# Redesigning a nanobody against PTS sugar transporter subunit IIB

The target was PTS sugar transporter subunit IIB from Lactobacillaceae.

Target sequence: MIKVLFVCSQGMSSAIAEKALVDEAKKESVELDANAVSTQLVEKALDTNQYQVLLVAPQIKHRYPIMKQYADAHNIPAVQIEPMAYSPLGGKKLLKEVHDALK

Starting nanobody, numbered sequentially along the chain: QVKLEESGGGLVQAGGSLRLSCAASGSTSGIDVVGWFRQAPGKEREFVADIIIGSGETYYADSVKGRFTIYRDNYKNTVYLQMNSLKPEDTAVYYCNASVIYPFSEYWGQGTQVTVSS

Predicted complex (target, then binder):
């Protein structure tokens, strides 16, 4: 089971990308679970649950350095989501980014 | 489309203050994050501060923490950058940036010059 955490400006803004990723994982028979939190809650979320990848929404790309620091503190990779992947059609690209980050 | 118009730049002595304004017009309902960036001559553009419109949460570059404050006007499509205790190294063209939710879009203002003399 691959557990991923999205961090975004508002929790709901990630719902499209989250669904696209989960749907693509199902198509490829990859066991993946996705959660999303706002920037205010990401540190607490990483402290309370075990995740394998932190995915950073495009709207907060300029906060990536601090998001990477949080991920590094938990020994997991942080991935800056490309705008093209943050869409209903971005599931394959997101899943590839997740796999590449876990290599 | 979103149009961003910065104002409030100028010449100020070290230790002084300025307030920059970023007024948004056009299709503003989708604006998610507004930020300020700056570019000094011969340097790359750097992040200064941003505000998430929905929550009001702010974030600052280490170089400006405690001196700069970003905030919005609840009655206008305007975001401000209050710059206190200005230093010569704050001299730059300051740009406003806005990102829009889905689909992702990003807009930049024309920039406003801030010059801090020693």
């Amino acid at each position: 089971m691959i557990k991923v955490l999205f961090v975004c400006s508002q929790g709901m803004s990630s719902a499209i990308a989250e669904k696209a990723l989960v749907d693509e994982a199902k198509k490829e028979s990859v066991e993946l679970d996705a959660n999303a939190v706002s920037t205010q809650l990401v540190e607490k979320a990483l402290d309370t649950n075990q995740y394998q990848v932190l995915l950073v929404a495009p709207q907060i790309k300029h906060r990536y350095p601090i998001m990477k620091q949080y991920a590094d503190a938990h020994n997991i990779p942080a991935v800056q989501i490309e705008p093209m992947a943050y869409s209903p059609l971005g599931g394959k690209k997101l899943l590839k980014e997740v796999h590449d980050a876990l290599k | 489309q979103v149009k961003l118009e910065e104002s409030g730049g100028g010449l100020v002595q070290a230790g002084g203050s300025l307030r920059l304004s970023c007024a948004a017009s056009g299709s503003t309902s989708g604006i998610d994050v507004v930020g300020w960036f700056r570019q000094a001559p011969g340097k790359e553009r750097e992040f200064v501060a941003d505000i998430i419109i929905g929550s009001g949460e702010t974030y600052y570059a280490d170089s400006v923490k405690g001196r700069f404050t970003i905030y919005r006007d609840n009655y206008k499509n305007t975001v401000y950058l209050q710059m206190n205790s200005l230093k010569p190294e704050d001299t730059a063209v300051y740009y406003c940036n806005a990102s829009v939710i889905y689909p992702f879009s990003e807009y930049w203002g024309q920039g406003t010059q801030v010059t801090v003399s020693s």

Every structure and effect on binding described here came from computation, and none was measured in an experiment.

## Round 1: I52Y and Y102F

Together, I52Y and Y102F were predicted to be strongly deleterious. In the starting binder, Ile52 of CDR2 lay against target Ser9, Thr39 and Arg63, while Tyr102 of CDR3 rested on target Ser87 and Pro88. The variant could not be placed reliably on the target. A ring at position 52 may have been too bulky, or the hydroxyl at 102 may have mattered. The starting design remained the baseline.

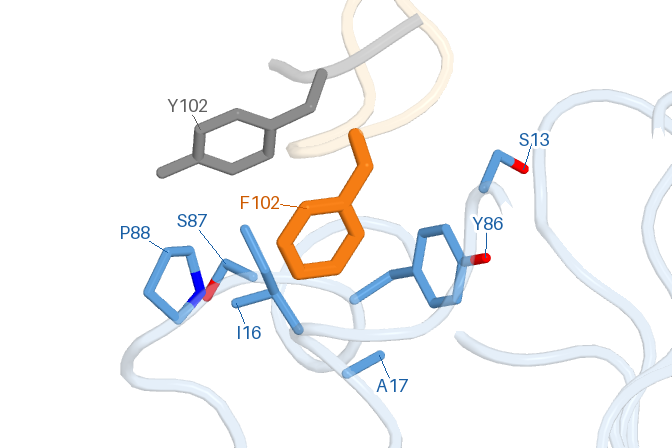
Y102F near target Ile16, Ser87 and Pro88, with the old side chain in gray, the new one in orange and target residues in blue. The close-ups each come from a single predicted structure, whose polar contacts are dashed; the text goes by what most predictions agree on, which may be fewer bonds.

## Round 2: V33I and S99V

The prediction for V33I with S99V was also strongly deleterious. Binder Val33 in CDR1 had packed against target Gln59, which Ser99 in CDR3 only grazed. Both changes added nonpolar bulk beside that polar side chain and may have crowded it, although no dependable model of the complex emerged to show this.

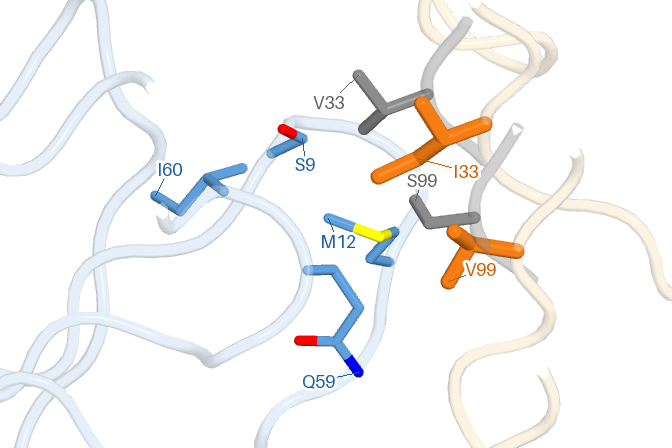
V33I and S99V beside target Ser9, Met12, Gln59 and Ile60.

## Round 3: Y59T

On its own, Y59T in CDR2 was predicted to be deleterious. Binder Tyr59 had lain across Arg63 and Ile66 on a target helix. Threonine still touched Arg63 and even formed a hydrogen bond to it, but no longer reached Ile66. The broad surface of the ring was apparently worth more than the new bond, and tyrosine stayed.

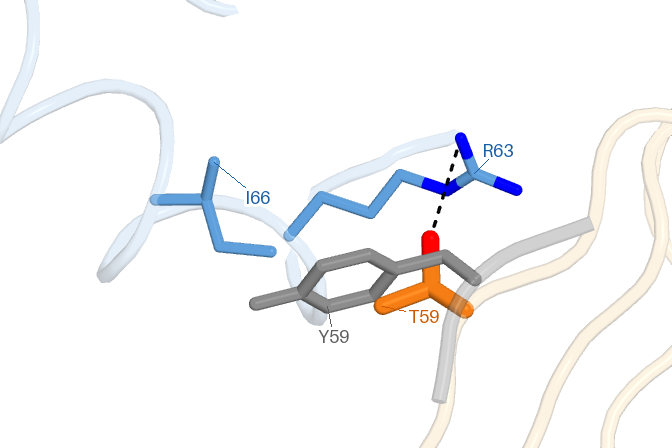
Y59T facing target Arg63 and Ile66.

## Round 4: S55R and F104R

Combining S55R with F104R had a strongly deleterious predicted effect. Binder Ser55 in CDR2 had only brushed target Gln10 and Gln40, whereas Phe104 in CDR3 sat against target Pro58, Gln59 and Pro83. The variant had no trustworthy bound arrangement. Proline rings make good partners for an aromatic face, so a charge at 104 was a plausible cause, though S55R could have contributed.

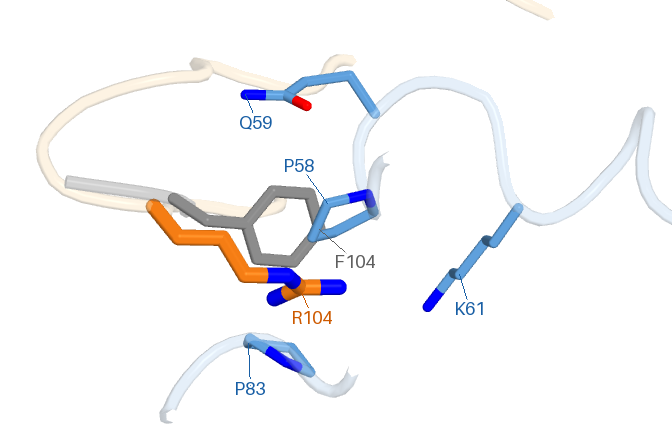
F104R, overlaid on the baseline's pose, among target Pro58, Gln59, Lys61 and Pro83.

## Round 5: S55T and I101G

S55T with I101G was predicted to be beneficial, and the pair entered the baseline. Both positions made only glancing contacts: binder Thr55 with target Ser9 and Gln40, and Gly101 in CDR3 with target Ser13, Gln59 and Tyr86, where isoleucine had skimmed Gln59.

The clearer gains lay elsewhere. Binder Asp32 formed a hydrogen bond to target Gln59, binder Ser99 settled against the same residue, and binder Glu106 gained a hydrogen bond to target His62. A small, flexible glycine may have let CDR3 seat better, but its effect was not separated from that of S55T.

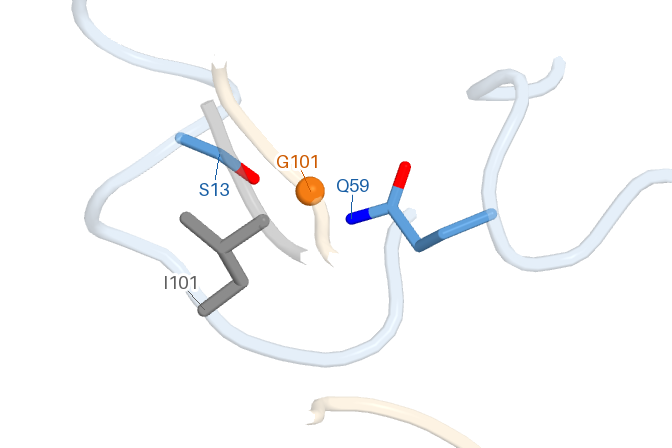
I101G next to target Ser13 and Gln59.

## Round 6: S99F and Y102K

Against the new baseline, S99F with Y102K was predicted to be deleterious. Binder Phe99 reached beyond target Gln59 to Lys61 and His62. Binder Lys102, however, made no lasting contact where tyrosine had covered target Ile16, Ser87 and Pro88. Uncovering this largely nonpolar patch may have outweighed the added packing. Binder Glu57 also lost a hydrogen bond to the backbone of target Gln40.

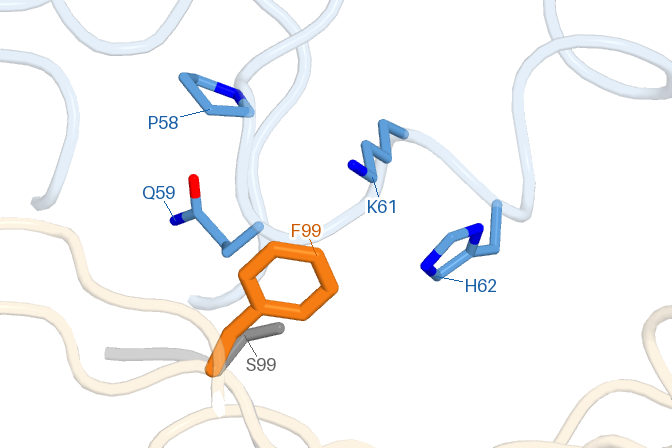
S99F with target Pro58, Gln59, Lys61 and His62.

## Round 7: I52D

The single change I52D was deleterious in the prediction. Binder Ile52 had touched target Ser9 and Arg63; aspartate kept only Ser9 and formed no salt bridge with the arginine. The hydrogen bond from binder Glu106 to target His62 also disappeared. Binder Asp50 and Glu57 already paired with that arginine, so another carboxylate may have paid the cost of shedding water for little return.

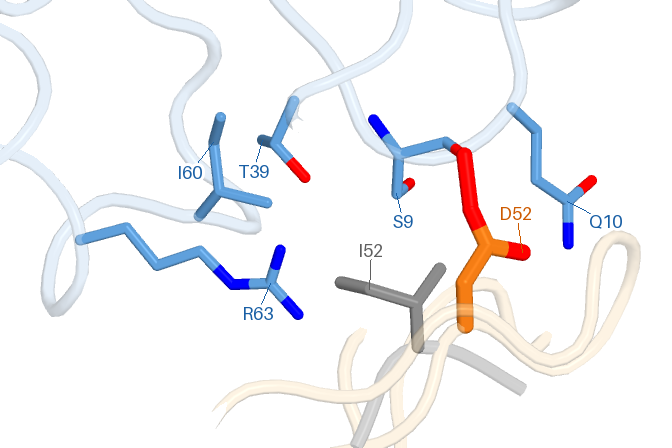
I52D amid target Ser9, Thr39, Ile60 and Arg63.

## Round 8: I52V and S99T

A beneficial effect was predicted for I52V with S99T, and both were carried forward. Binder Val52 kept target Ser9 and gave up Arg63, as aspartate had, but stayed nonpolar. Binder Thr99 retained the packing against target Gln59 and added a hydrogen bond to its backbone. Threonine is shaped much like the valine tried in round 2 but carries a hydroxyl, which may have suited this polar spot.

Nearby, binder Asp32 gained packing with target Ser9, and binder Phe104 with target Lys61. Binder Val33 came away from target Gln59, and binder Glu57 lost its bond to the target's Gln40 backbone. Neither change could be credited alone.

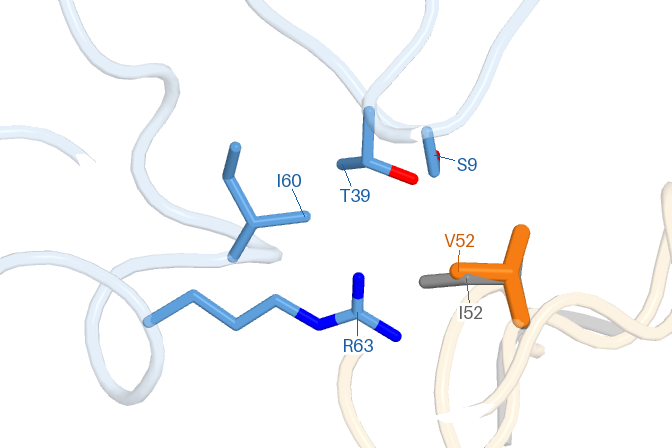
I52V alongside target Ser9, Thr39, Ile60 and Arg63.

## Round 9: G30S

G30S in CDR1 was predicted to be beneficial and joined the baseline. Neither glycine nor serine made a persistent contact with the target, and binder Asp32 lost its hydrogen bond to target Ser9, so the contacts did not explain the gain. One possibility is that serine, with its more restricted backbone, steadied the loop.

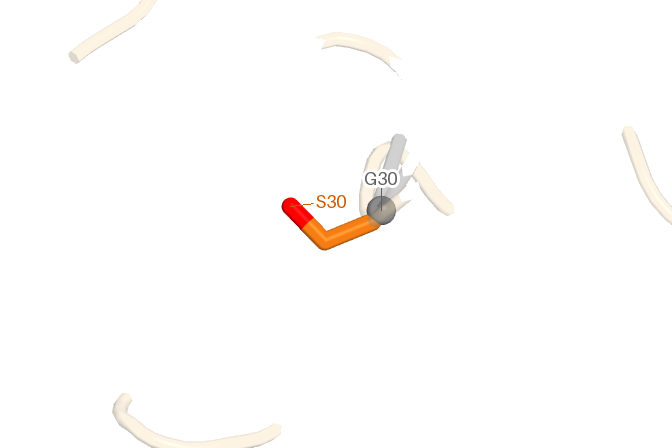
G30S, with no target residue near enough to be drawn.

## Round 10: G101K and F104W

G101K and F104W were jointly predicted to be strongly deleterious. Binder Trp104 kept the phenylalanine's contacts with target Pro58, Gln59, Lys61 and Pro83, and added a hydrogen bond to the Pro58 backbone. The backbone of binder Lys101 bonded to target Gln59, which glycine had merely skimmed, and binder Asp32 regained its bond to target Ser9. These contacts did not account for the loss. Fitting larger side chains into CDR3 may have cost more than the bonds returned.

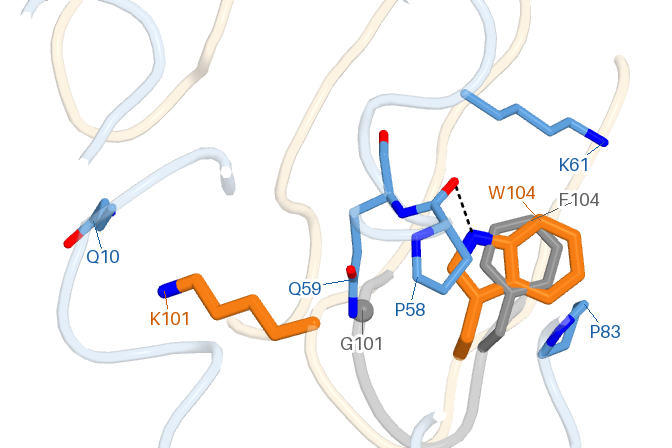
F104W and G101K near target Pro58, Gln59, Lys61 and Pro83.

## Round 11: D50N and F104N

For D50N with F104N, the predicted effect was strongly deleterious, and the binder's position on the target became uncertain. Binder Asp50 in CDR2 had formed a salt bridge with target Arg63, which a neutral amide cannot do. At 104, a small polar group replaced the ring that had lain against target Pro58 and Pro83. Either loss could have been responsible.

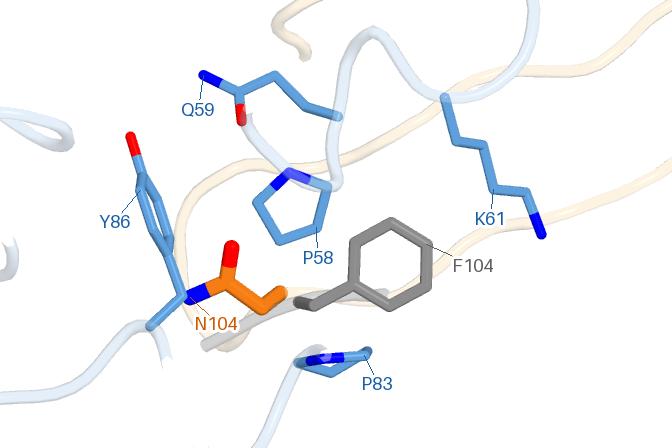
F104N, superimposed on the baseline's pose, with target Pro58, Gln59, Lys61 and Pro83.

## Round 12: Y59R and E106F

Pairing Y59R with E106F was likewise predicted to be strongly deleterious. No reliable complex was obtained, leaving only the old contacts as a guide. Arginine at binder position 59 would have brought a positive charge to where tyrosine met target Arg63 and Ile66. In CDR3, phenylalanine could replace neither the salt bridge from Glu106 to target Lys61 nor its hydrogen bond to target His62. Both changes probably worsened the match to this basic surface.

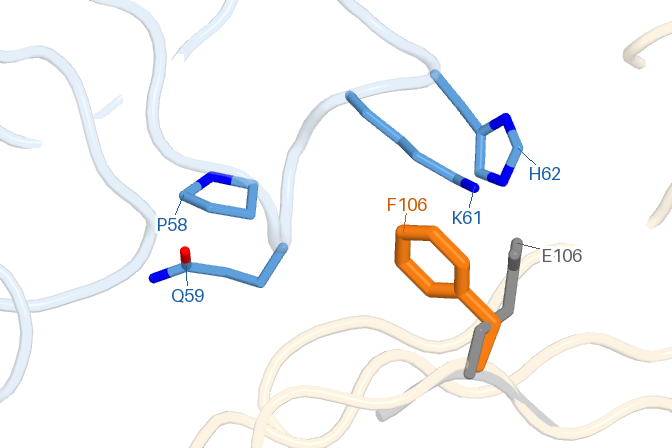
E106F, laid onto the baseline's pose, by target Pro58, Gln59, Lys61 and His62.

## Round 13: G54D and G101P

G54D with G101P came out as strongly deleterious in the prediction. Binder Asp54 in CDR2 just reached target Gln10, where glycine had made no stable contact, and binder Pro101 lightly touched target Ser13 as well as Gln59 and Tyr86.

Although binder Asp32 gained a hydrogen bond to target Gln59, CDR3 loosened: Thr99 lost its bond to the target's Gln59 backbone, Phe104 its packing with target Lys61, and Glu106 its bond to target His62. A rigid proline may have reshaped the loop, though losing the glycine at 54 could also have mattered.

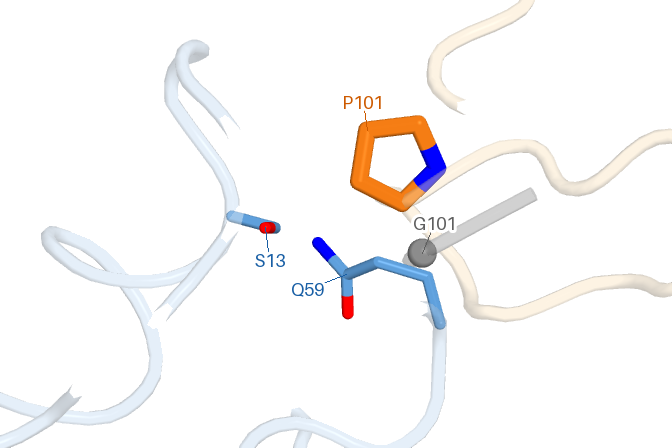
G101P close to target Ser13 and Gln59.

## Round 14: Y59P and V100I

A strongly deleterious result was predicted for Y59P with V100I, and the variant found no well-defined placement. Proline removed the binder ring that had covered target Arg63 and Ile66, and, lacking a backbone NH, it may have disturbed the local strand. Binder Val100 in CDR3 had been only marginally in contact with target Gln59, and its share in the result was unknown.

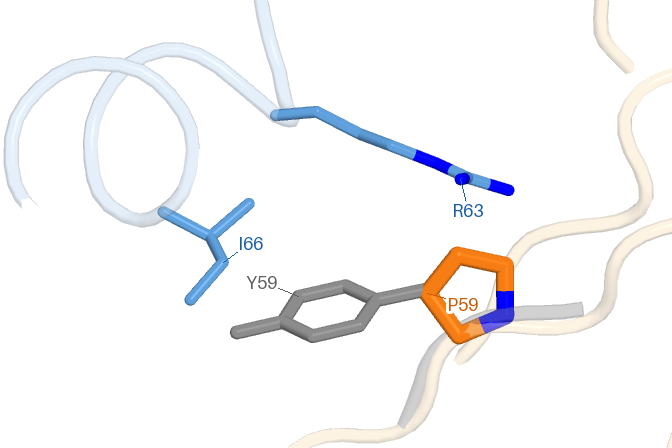
Y59P, placed on the baseline's pose, opposite target Arg63 and Ile66.

## Round 15: G101I and Y102F

G101I and Y102F together were predicted to be strongly deleterious. The first restored the original bulky residue where binder Gly101 had skirted target Gln59 and Tyr86. The second removed the hydroxyl from the ring lying on target Ile16, Ser87 and Pro88. As in round 1, the modelled complex was too uncertain to interpret. The repetition cast suspicion on Y102F, but neither round isolated it.

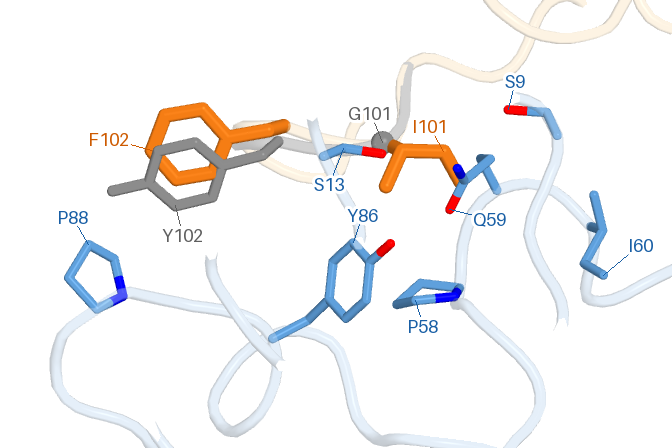
Y102F and G101I, overlaid on the baseline's pose, near target Ser13, Gln59, Tyr86 and Pro88.

## Round 16: T55N and E57S

The predicted effect of T55N with E57S was strongly deleterious. Binder Asn55 stayed at the fringe, near target Gln10, Ser38 and Gln40. Like the glutamate before it, binder Ser57 in CDR2 hydrogen-bonded to target Thr39 and Arg63 and leaned on Gln40, but the salt bridge to Arg63 and the packing against Thr39 were gone. Hydrogen bonds, including a new one from binder Asp32 to target Gln59, seemed a poor substitute for the charge pair, although T55N may have shared the blame.

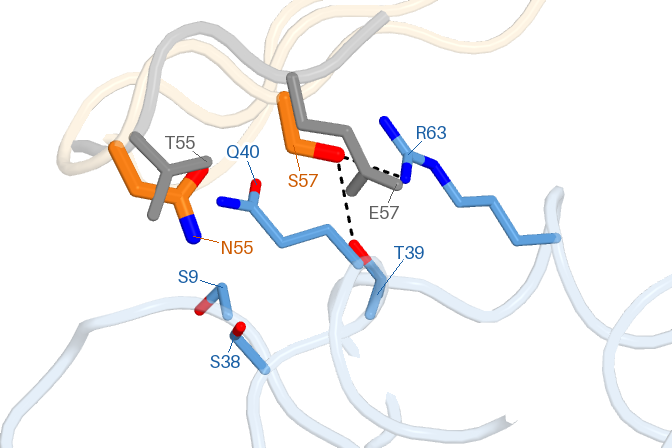
E57S and T55N with target Ser38, Thr39, Gln40 and Arg63.

## Round 17: T55F and G101A

T55F with G101A was predicted to be deleterious. Binder Phe55 only brushed target Gln40, losing threonine's faint contacts with Ser9 and Gln10, while binder Ala101 pressed more closely on target Gln59 than glycine had. The ring may have been left exposed to water, or even a methyl group at 101 may have constrained CDR3.

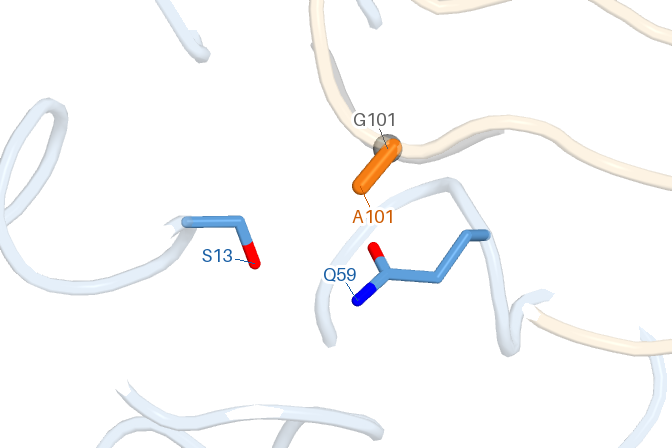
G101A beside target Ser13 and Gln59.

## Round 18: G101R

Made alone, G101R was predicted to be deleterious. Binder Arg101 grazed target Gln59 and lost glycine's light contact with target Tyr86. Binder Asp32 recovered its hydrogen bond to target Ser9, but the backbone of binder Glu57 lost its bond to target Arg63. In line with the other variants at 101, this suggested that the loop was better served by flexibility than by a side chain.

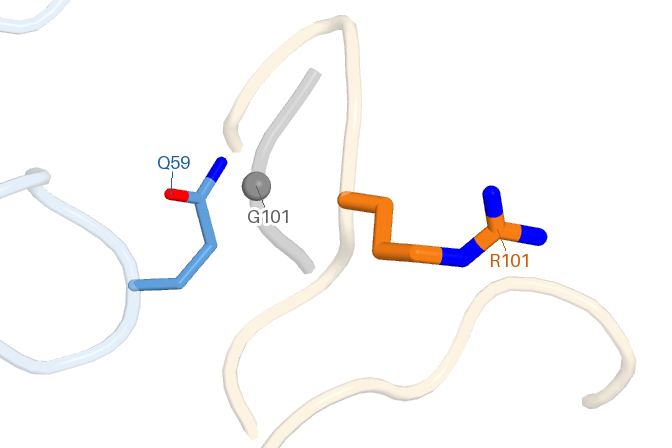
G101R next to target Gln59.

## The resulting design

The best design was the baseline set in round 9, carrying G30S, I52V, S55T, S99T and I101G. It was predicted to bind far better than the starting nanobody, and its interface was modelled with confidence.

Final sequence: QVKLEESGGGLVQAGGSLRLSCAASGSTSSIDVVGWFRQAPGKEREFVADIVIGTGETYYADSVKGRFTIYRDNYKNTVYLQMNSLKPEDTAVYYCNATVGYPFSEYWGQGTQVTVSS

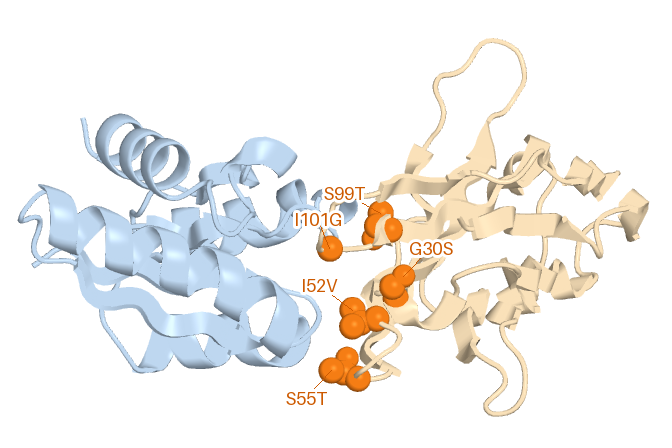
The whole final complex, with the target in pale blue, the binder in pale orange and the side chains that differ from the start as orange spheres.

## What this target wants from a binder

The predictions favored acidic side chains facing the target's basic stretch: binder Asp50 and Glu57 at target Arg63, and binder Glu106 at target Lys61 and His62. They also favored keeping the binder's aromatic residues, with Tyr59 on target Arg63 and Ile66, Tyr102 on target Ile16, Ser87 and Pro88, and Phe104 on target Pro58, Gln59, Lys61 and Pro83. Framework Phe37 and Phe47 lay against target His62, and binder Asp32 against target Gln59, but these were never varied.

Around those anchors, the preferred binder residues were small: a nonpolar valine at 52, a hydrogen-bonding threonine at 99, glycine at 101, and serine at 30 and threonine at 55 on the periphery. Many of these preferences rested on paired changes and were correspondingly less certain.

The predictions argued against removing the salt bridges, replacing the aromatic anchors even with close relatives, placing an acid at 52 or adding bulk at 101. Extra hydrogen bonds appeared in several poorer variants, so a new bond alone was no sign of better predicted binding.